Q: A tryptophan sits on a strand at the heart of this site, on the PadR N-terminal domain-containing transcription regulator of Formimonas warabiya. How does the starting nanobody meet it?

Target: MKQSKCACEGAYLDKFIRPSILLELYDQELNGLQLLKHVNQGTMSRYGKLDPTGFYRMLKNMEETGYISSHWKITQKEKPVKVYSITNKGTACLKTWEHTLGQYIKDIGELLAHIIEKTK

Starting nanobody: QVQLQESGGGLVQAGGSLRLSCAASGSTSGIELIGWYRQAPGKEREFVAGIDSQYRTIYADSVKGRFTISRDNDTVYLQMNSLKPEDTAVYYCAAFEDPGLVTDDNVQYWGQGTQVTVSS

The predicted pose of the binder on its target:
Amino acid sequence: MKQSKCACEGAYLDKFIRPSILLELYDQELNGLQLLKHVNQGTMSRYGKLDPTGFYRMLKNMEETGYISSHWKITQKEKPVKVYSITNKGTACLKTWEHTLGQYIKDIGELLAHIIEKTK
Amino acid sequence: QVQLQESGGGLVQAGGSLRLSCAASGSTSGIELIGWYRQAPGKEREFVAGIDSQYRTIYADSVKGRFTISRDNDTVYLQMNSLKPEDTAVYYCAAFEDPGLVTDDNVQYWGQGTQVTVSS
């Protein structure tokens, strides 16, 4: 599915898709297509777009582990659609991500500074 | 590949009941939603009811309270009570493999259809 390129080209950055999902669901319910579109148009989209199969697998895992939940709705055209919501565990996880991402920014900034200094 | 075989259609008087069955066979492990659509003469095919791999159910508004969908492994049943002449249609079993994007435009497998006729 994802073919890793060299890490220097941004491979490994897809791990931030999970907090992006939680953020999109923080105060709204979205169906899977809406959620995929929003995440693929968000801040992390510069690192590549997640395909539907991998995205759905991630949603399934997040529901199985209790971070999101889902239920079925019928659209105006009488078609079934699965809609996702964040859970209390998911909300707590998103708040923890605030701290974690803050620390990552500091660490990545320091790493960048070291690289710049060494490659002068 | 998935094959769907329907049974249980027939003629019934208004107020009566029928039970439809749909047996799914083949590579069924990927089916996320299985259920029923119907098509009356001169009308578009419309969603009736569905049940997912977690046994959650969804019903079109026109059949809520009268129809009950249930599932036993790869066989899905539609119990239709309090039937009305407007329920007259060909009923099709349908299956979806992509639950995050499920719509009636994305039905991946169809049964052959079974006629339900409700006389007044």

A: All structures and binding outcomes here are computed predictions, not measurements. Numbering runs sequentially along each chain, without an antibody scheme. Binder Leu33 in CDR1, Asp52 and Ile58 in CDR2, and Val102 in CDR3 surround that tryptophan, target Trp72. Binder Glu32, Arg56 and Asp105 form salt bridges with target Lys82, Glu63 and Lys79, respectively. Each trial is compared with the reference, the best design so far.

Q: What does D52W/P99E do?

A: It is predicted to be tolerated, without displacing the reference. The pose shifts, and binder Trp52 rests against target His71 and Trp72, giving up the aspartate's hydrogen bond. Binder Glu32 now bonds to target Trp72, perhaps compensating, while binder Glu99 only grazes target Tyr56, where proline packed.

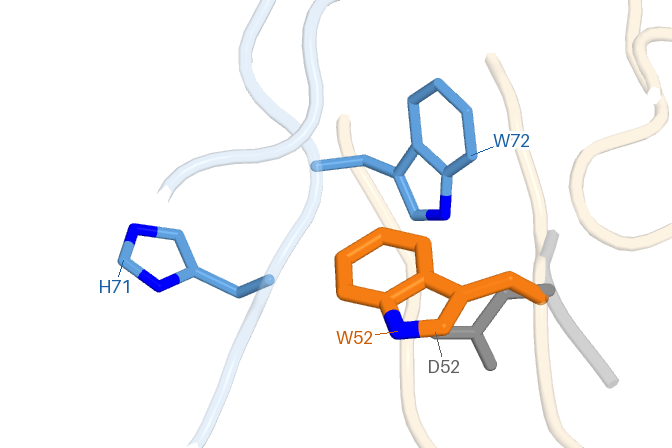
D52W near target His71 and Trp72, with the old side chain gray, the new orange and target residues blue. In every panel, a dashed line is a polar contact in that particular model; the text goes by what most predictions agree on, which may be fewer bonds.

Q: And D52E/R56S?

A: This ranks lower, with no reliable pose. Serine probably cannot replace binder Arg56's salt bridge to target Glu63 and hydrogen bonds to target Ser70, though lengthening binder Asp52 may also matter.

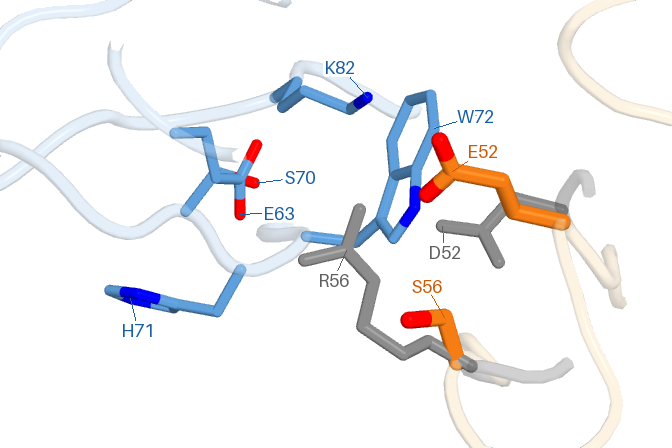
R56S and D52E laid onto the earlier pose, near target Glu63, Ser70 and Trp72.

Q: How does I58M/D105G fare?

A: It is predicted to impair binding. Methionine trades contact with target Lys73 for Pro80, and glycine removes the salt bridge to target Lys79. Either could be responsible.

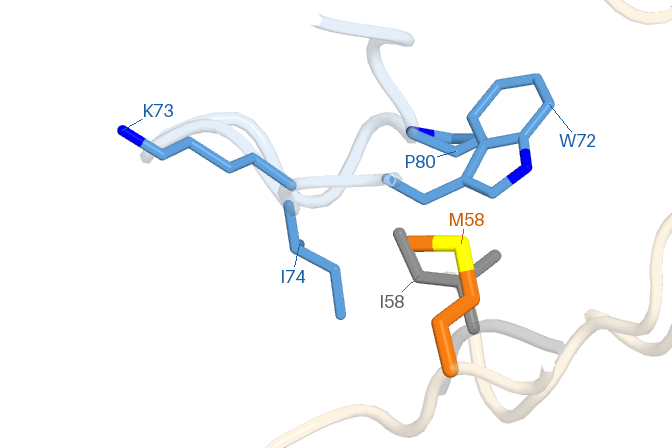
I58M beside target Trp72, Lys73, Ile74 and Pro80.

Q: What about R56Y/D104E?

A: The pair is computed to be unfavorable. Tyrosine merely brushes target Ser70, losing the arginine's polar bonds, and binder Glu104 leaves target Lys79. Binder Glu32 also loses its bridge to target Lys82.

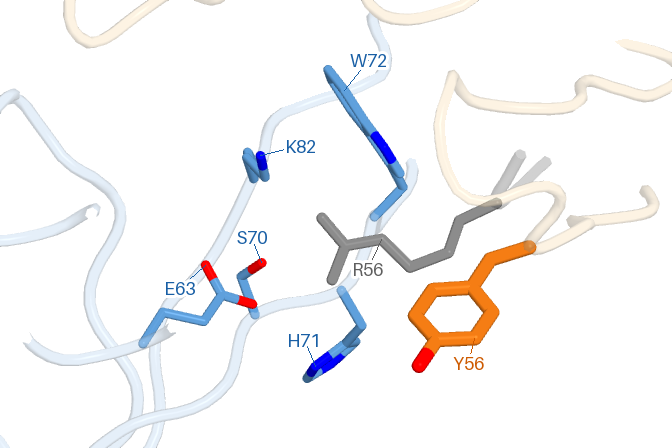
R56Y near target Glu63, Ser70 and Lys82.

Q: What comes of Q54R/I58V/D98E?

A: It is predicted to improve binding and becomes the reference. In CDR2, binder Arg54 bridges to target Glu63, which glutamine hardly reached, so charge pairing may explain the gain. The smaller binder Val58 keeps target Trp72 and Ile74, while binder Glu98 skims target Tyr56.

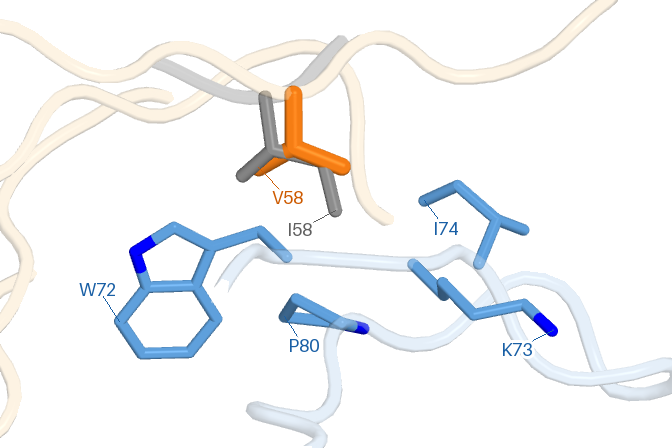
I58V beside target Trp72, Lys73 and Ile74.

Q: And L33G/F96L?

A: It ranks far lower, and no pose is dependable. Glycine removes the binder side chain that lay against target Trp72 and Pro80, plausibly leaving a gap. Binder Phe96 had no steady contact, but its mutation may contribute.

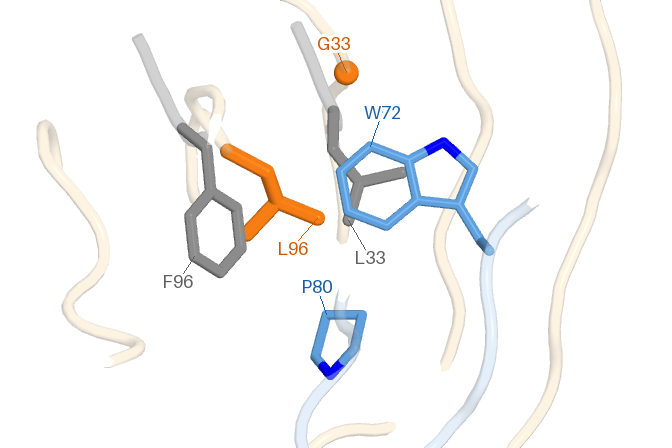
L33G and F96L with target Trp72 and Pro80.

Q: What happens with E32W/V58F?

A: This is predicted to be severely damaging, leaving the binder's placement uncertain. Tryptophan cannot keep the salt bridge to target Lys82, and phenylalanine may fit target Trp72 and Ile74 less well than valine.

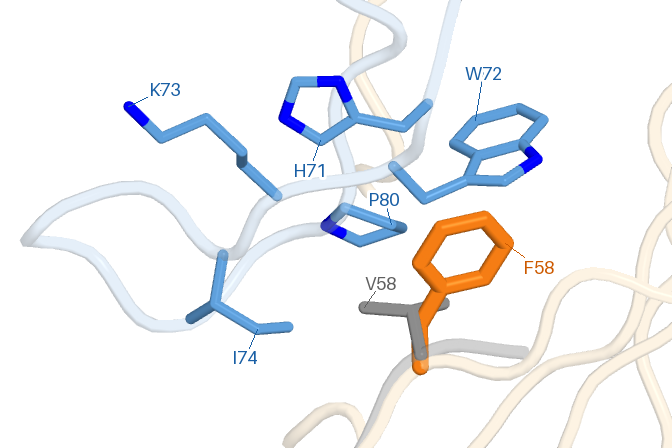
V58F laid onto the earlier pose, near target Trp72 and Ile74.

Q: How about P99Q/G100Q in CDR3?

A: It ranks about level, so the reference stays. Like the residues they replace, the glutamines scarcely engage the target. A new bridge from binder Glu98 to target Lys60 brings no net gain.

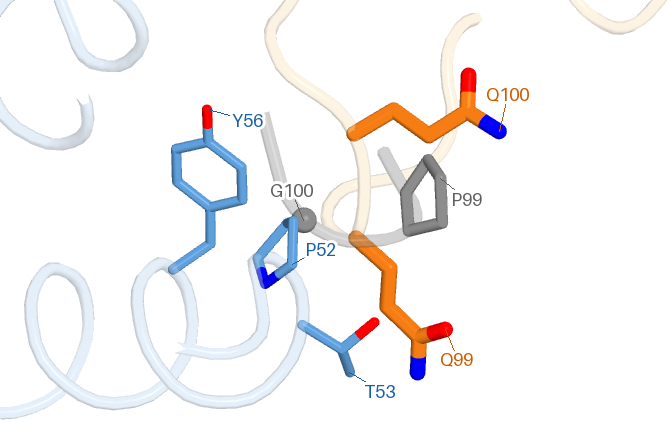
P99Q and G100Q near target Pro52, Thr53 and Tyr56.

Q: And R54K/V58W/P99V?

A: These mutations are predicted to diminish binding. Lysine keeps the bridge to target Glu63, and valine stays marginal at target Tyr56. Binder Trp58 still meets target Trp72 and Ile74, but its bulk may drive the accompanying pose shift, which breaks the polar links from binder Glu32 and Asp52 to target Lys82 and Trp72.

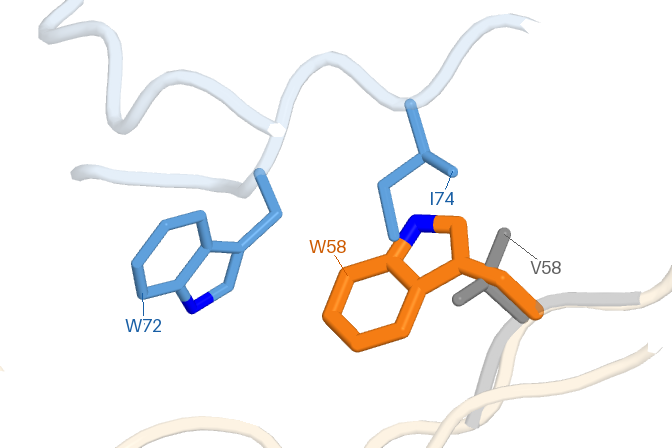
V58W with target Trp72 and Ile74, the old binder laid onto the new pose.

Q: What does E32M/R56Y do?

A: It is computed to be strongly unfavorable. Methionine keeps contact with target Trp72 but has no charge for Lys82, and tyrosine forfeits the bonds to target Glu63 and Ser70. Losing these polar anchors together is the likely cost.

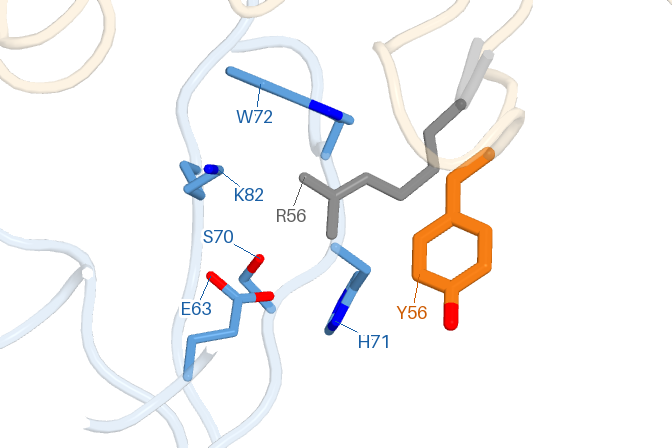
R56Y near target Glu63, Ser70 and Trp72.

Q: What about F96W/D105G?

A: This ranks higher and is carried forward. Neither old CDR3 residue held a steady contact, whereas binder Trp96 reaches target Pro80, and aromatic rings suit proline's face. Binder Gly105 makes only glancing contact. The pose shifts, bringing binder framework residues Tyr37 and Phe47 into hydrogen bonds with target Glu78, which may outweigh losses such as binder Arg54's bridge.

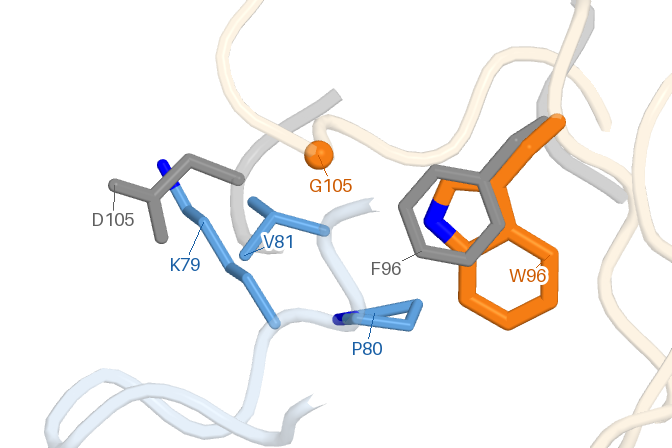
D105G and F96W near target Lys79, Pro80 and Val81.

Q: And D52F/V58W/D104L?

A: It is predicted to impair binding greatly, and no trustworthy pose emerges. The mutations remove groups that bonded to target Trp72 and Lys79 while adding bulk beside the strand; any of this might be responsible.

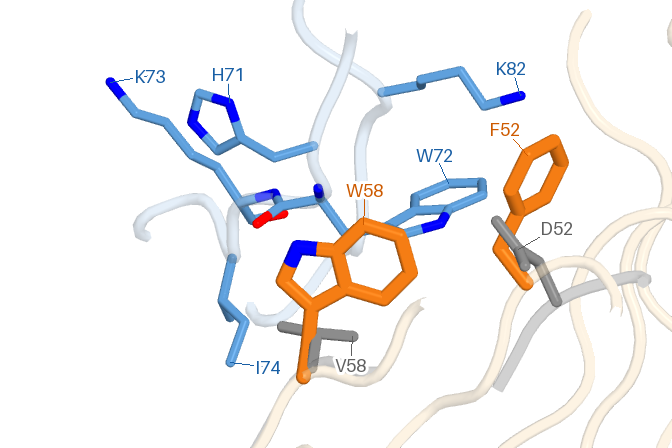
V58W and D52F laid onto the earlier pose, near target Trp72 and Ile74.

Q: How does D52M/T103K/N106D fare?

A: It ranks much lower, also without a reliable pose. Methionine gives up binder Asp52's hydrogen bond to target Trp72, lysine puts charge near the hydrophobic target Leu33, and aspartate replaces an asparagine bonded to target Lys79. Their effects cannot be separated.

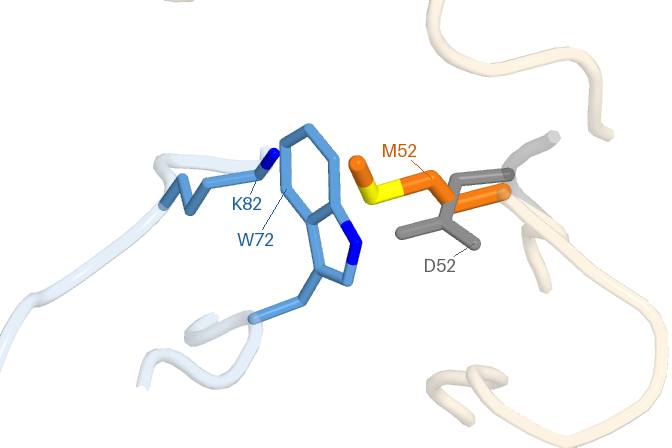
D52M laid onto the earlier pose, near target Trp72 and Lys82.

Q: What comes of E32N/L33F/R56Y?

A: The combination is predicted to be damaging. Phenylalanine preserves the packing against target Trp72 and Pro80, so the vanished salt bridges to target Lys82 and Glu63 seem the likelier cause.

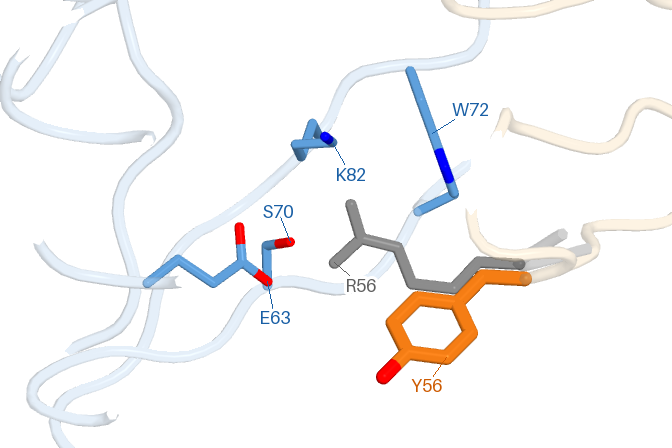
R56Y with target Glu63, Ser70, Trp72 and Lys82.

Q: And E32G/R56M/T103V?

A: This ranks lower. Methionine settles against target His71 and Trp72, valine meets target Leu33, and binder Arg54 regains target Glu63. Apparently that does not repay the lost polar bonds of binder Glu32 and Arg56.

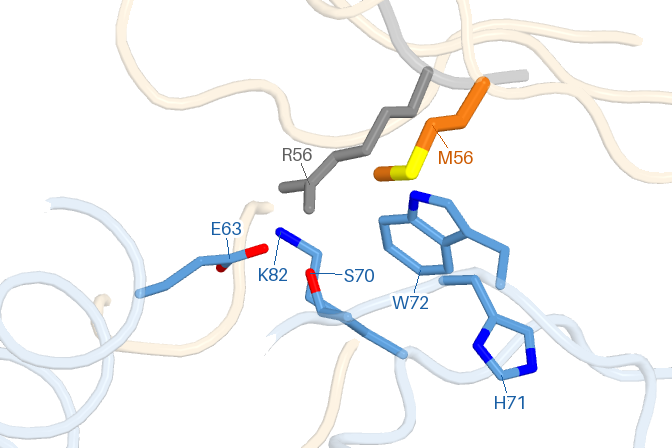
R56M near target Glu63, His71 and Trp72.

Q: What does Y55R/G100D/G105T do?

A: It is computed to be neutral and is not kept. Neither new charge finds a steady partner, and threonine, like glycine, only brushes target Lys79. Binder Arg54's bridge returns without evident benefit.

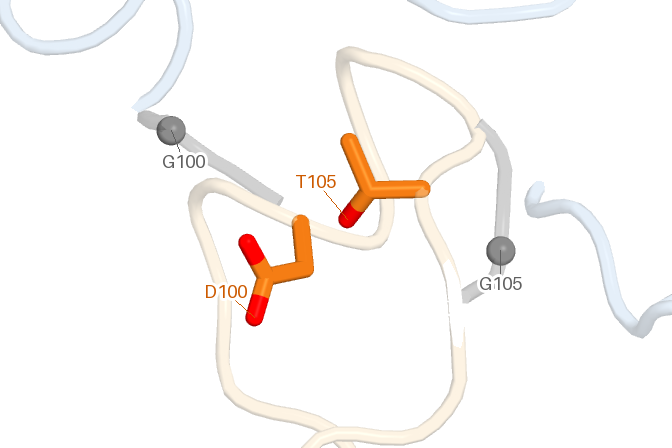
G105T and G100D, with no target residue close enough to draw.

Q: How about D52V/V58L?

A: It is predicted to diminish binding. Both new side chains still touch target Trp72, but the aspartate's hydrogen bond is gone. The pose shifts and the binder framework loses its bonds to target Glu78, which may explain the decline.

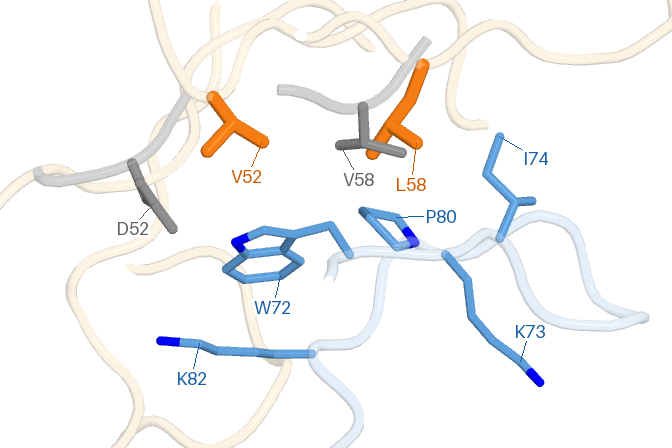
V58L and D52V beside target Trp72 and Ile74.

Q: And L101G/T103L?

A: This is predicted to boost binding and becomes the reference. Where threonine hardly reached target Leu33, binder Leu103 nestles against target Gly32, Leu33, Pro52 and Tyr56, a largely nonpolar helical patch that plausibly suits it. Binder Gly101 has no steady contact but may let CDR3 settle. Binder Arg54, Pro99 and Val102 also gain contacts.

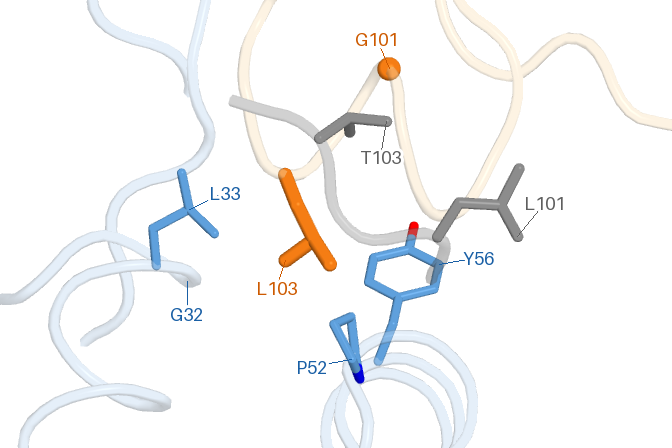
T103L and L101G near target Gly32, Leu33, Pro52 and Tyr56.

Q: What happens with E32Y/V58K?

A: It is computed to be highly unfavorable. Tyrosine lies against target Trp72 and Lys82 without the salt bridge, and lysine loses valine's contact with target Lys73 and Ile74. Binder Arg56 also loses its bridge to target Glu63, suggesting wider disruption.

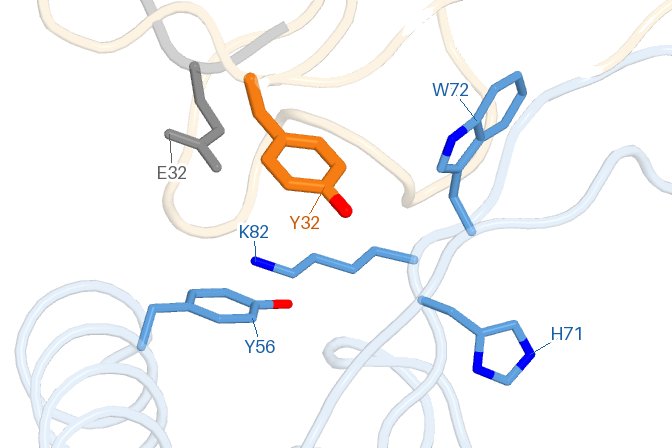
E32Y near target Tyr56, Trp72 and Lys82.

Q: Which design is best overall?

A: The one carrying Q54R/I58V/F96W/D98E/L101G/T103L/D105G. It ranks far higher than the start, with a moderately confident predicted interface.

Its sequence: QVQLQESGGGLVQAGGSLRLSCAASGSTSGIELIGWYRQAPGKEREFVAGIDSRYRTVYADSVKGRFTISRDNDTVYLQMNSLKPEDTAVYYCAAWEEPGGVLDGNVQYWGQGTQVTVSS

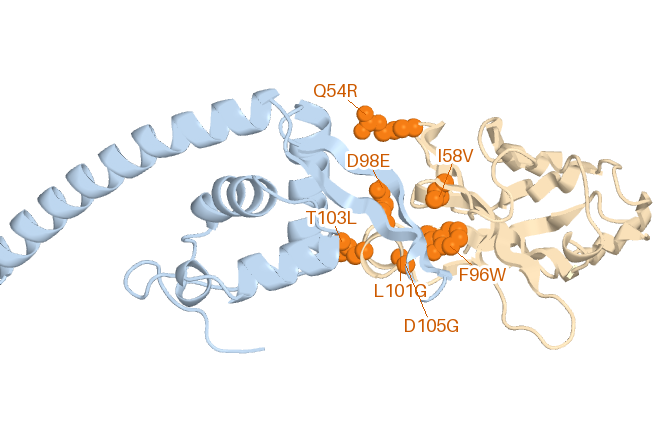
The final complex, target pale blue and binder pale orange, with side chains that differ from the start as orange spheres.

Q: What does this target want from a binder?

A: Mutations always came in groups, so individual preferences are inferred. The predictions favor a nonpolar cover over target Trp72, Ile74 and Pro80, supplied by binder Leu33, Trp96 and a beta-branched residue, valine or isoleucine, at 58. Around it they favor matched charges: binder Glu32 for target Lys82, and binder Arg54 and Arg56 for target Glu63. Binder Leu103 fills the helical patch, while binder Tyr37 and Phe47 hold target Glu78. Binder Asp52, hydrogen bonded to target Trp72, is the safest choice at its position, although tryptophan is tolerated in one combination.

The predictions argue against replacing binder Glu32 or Arg56, stripping binder Leu33 to glycine, or putting leucine or long or aromatic side chains at binder position 58. Every variant with such a change ranks lower.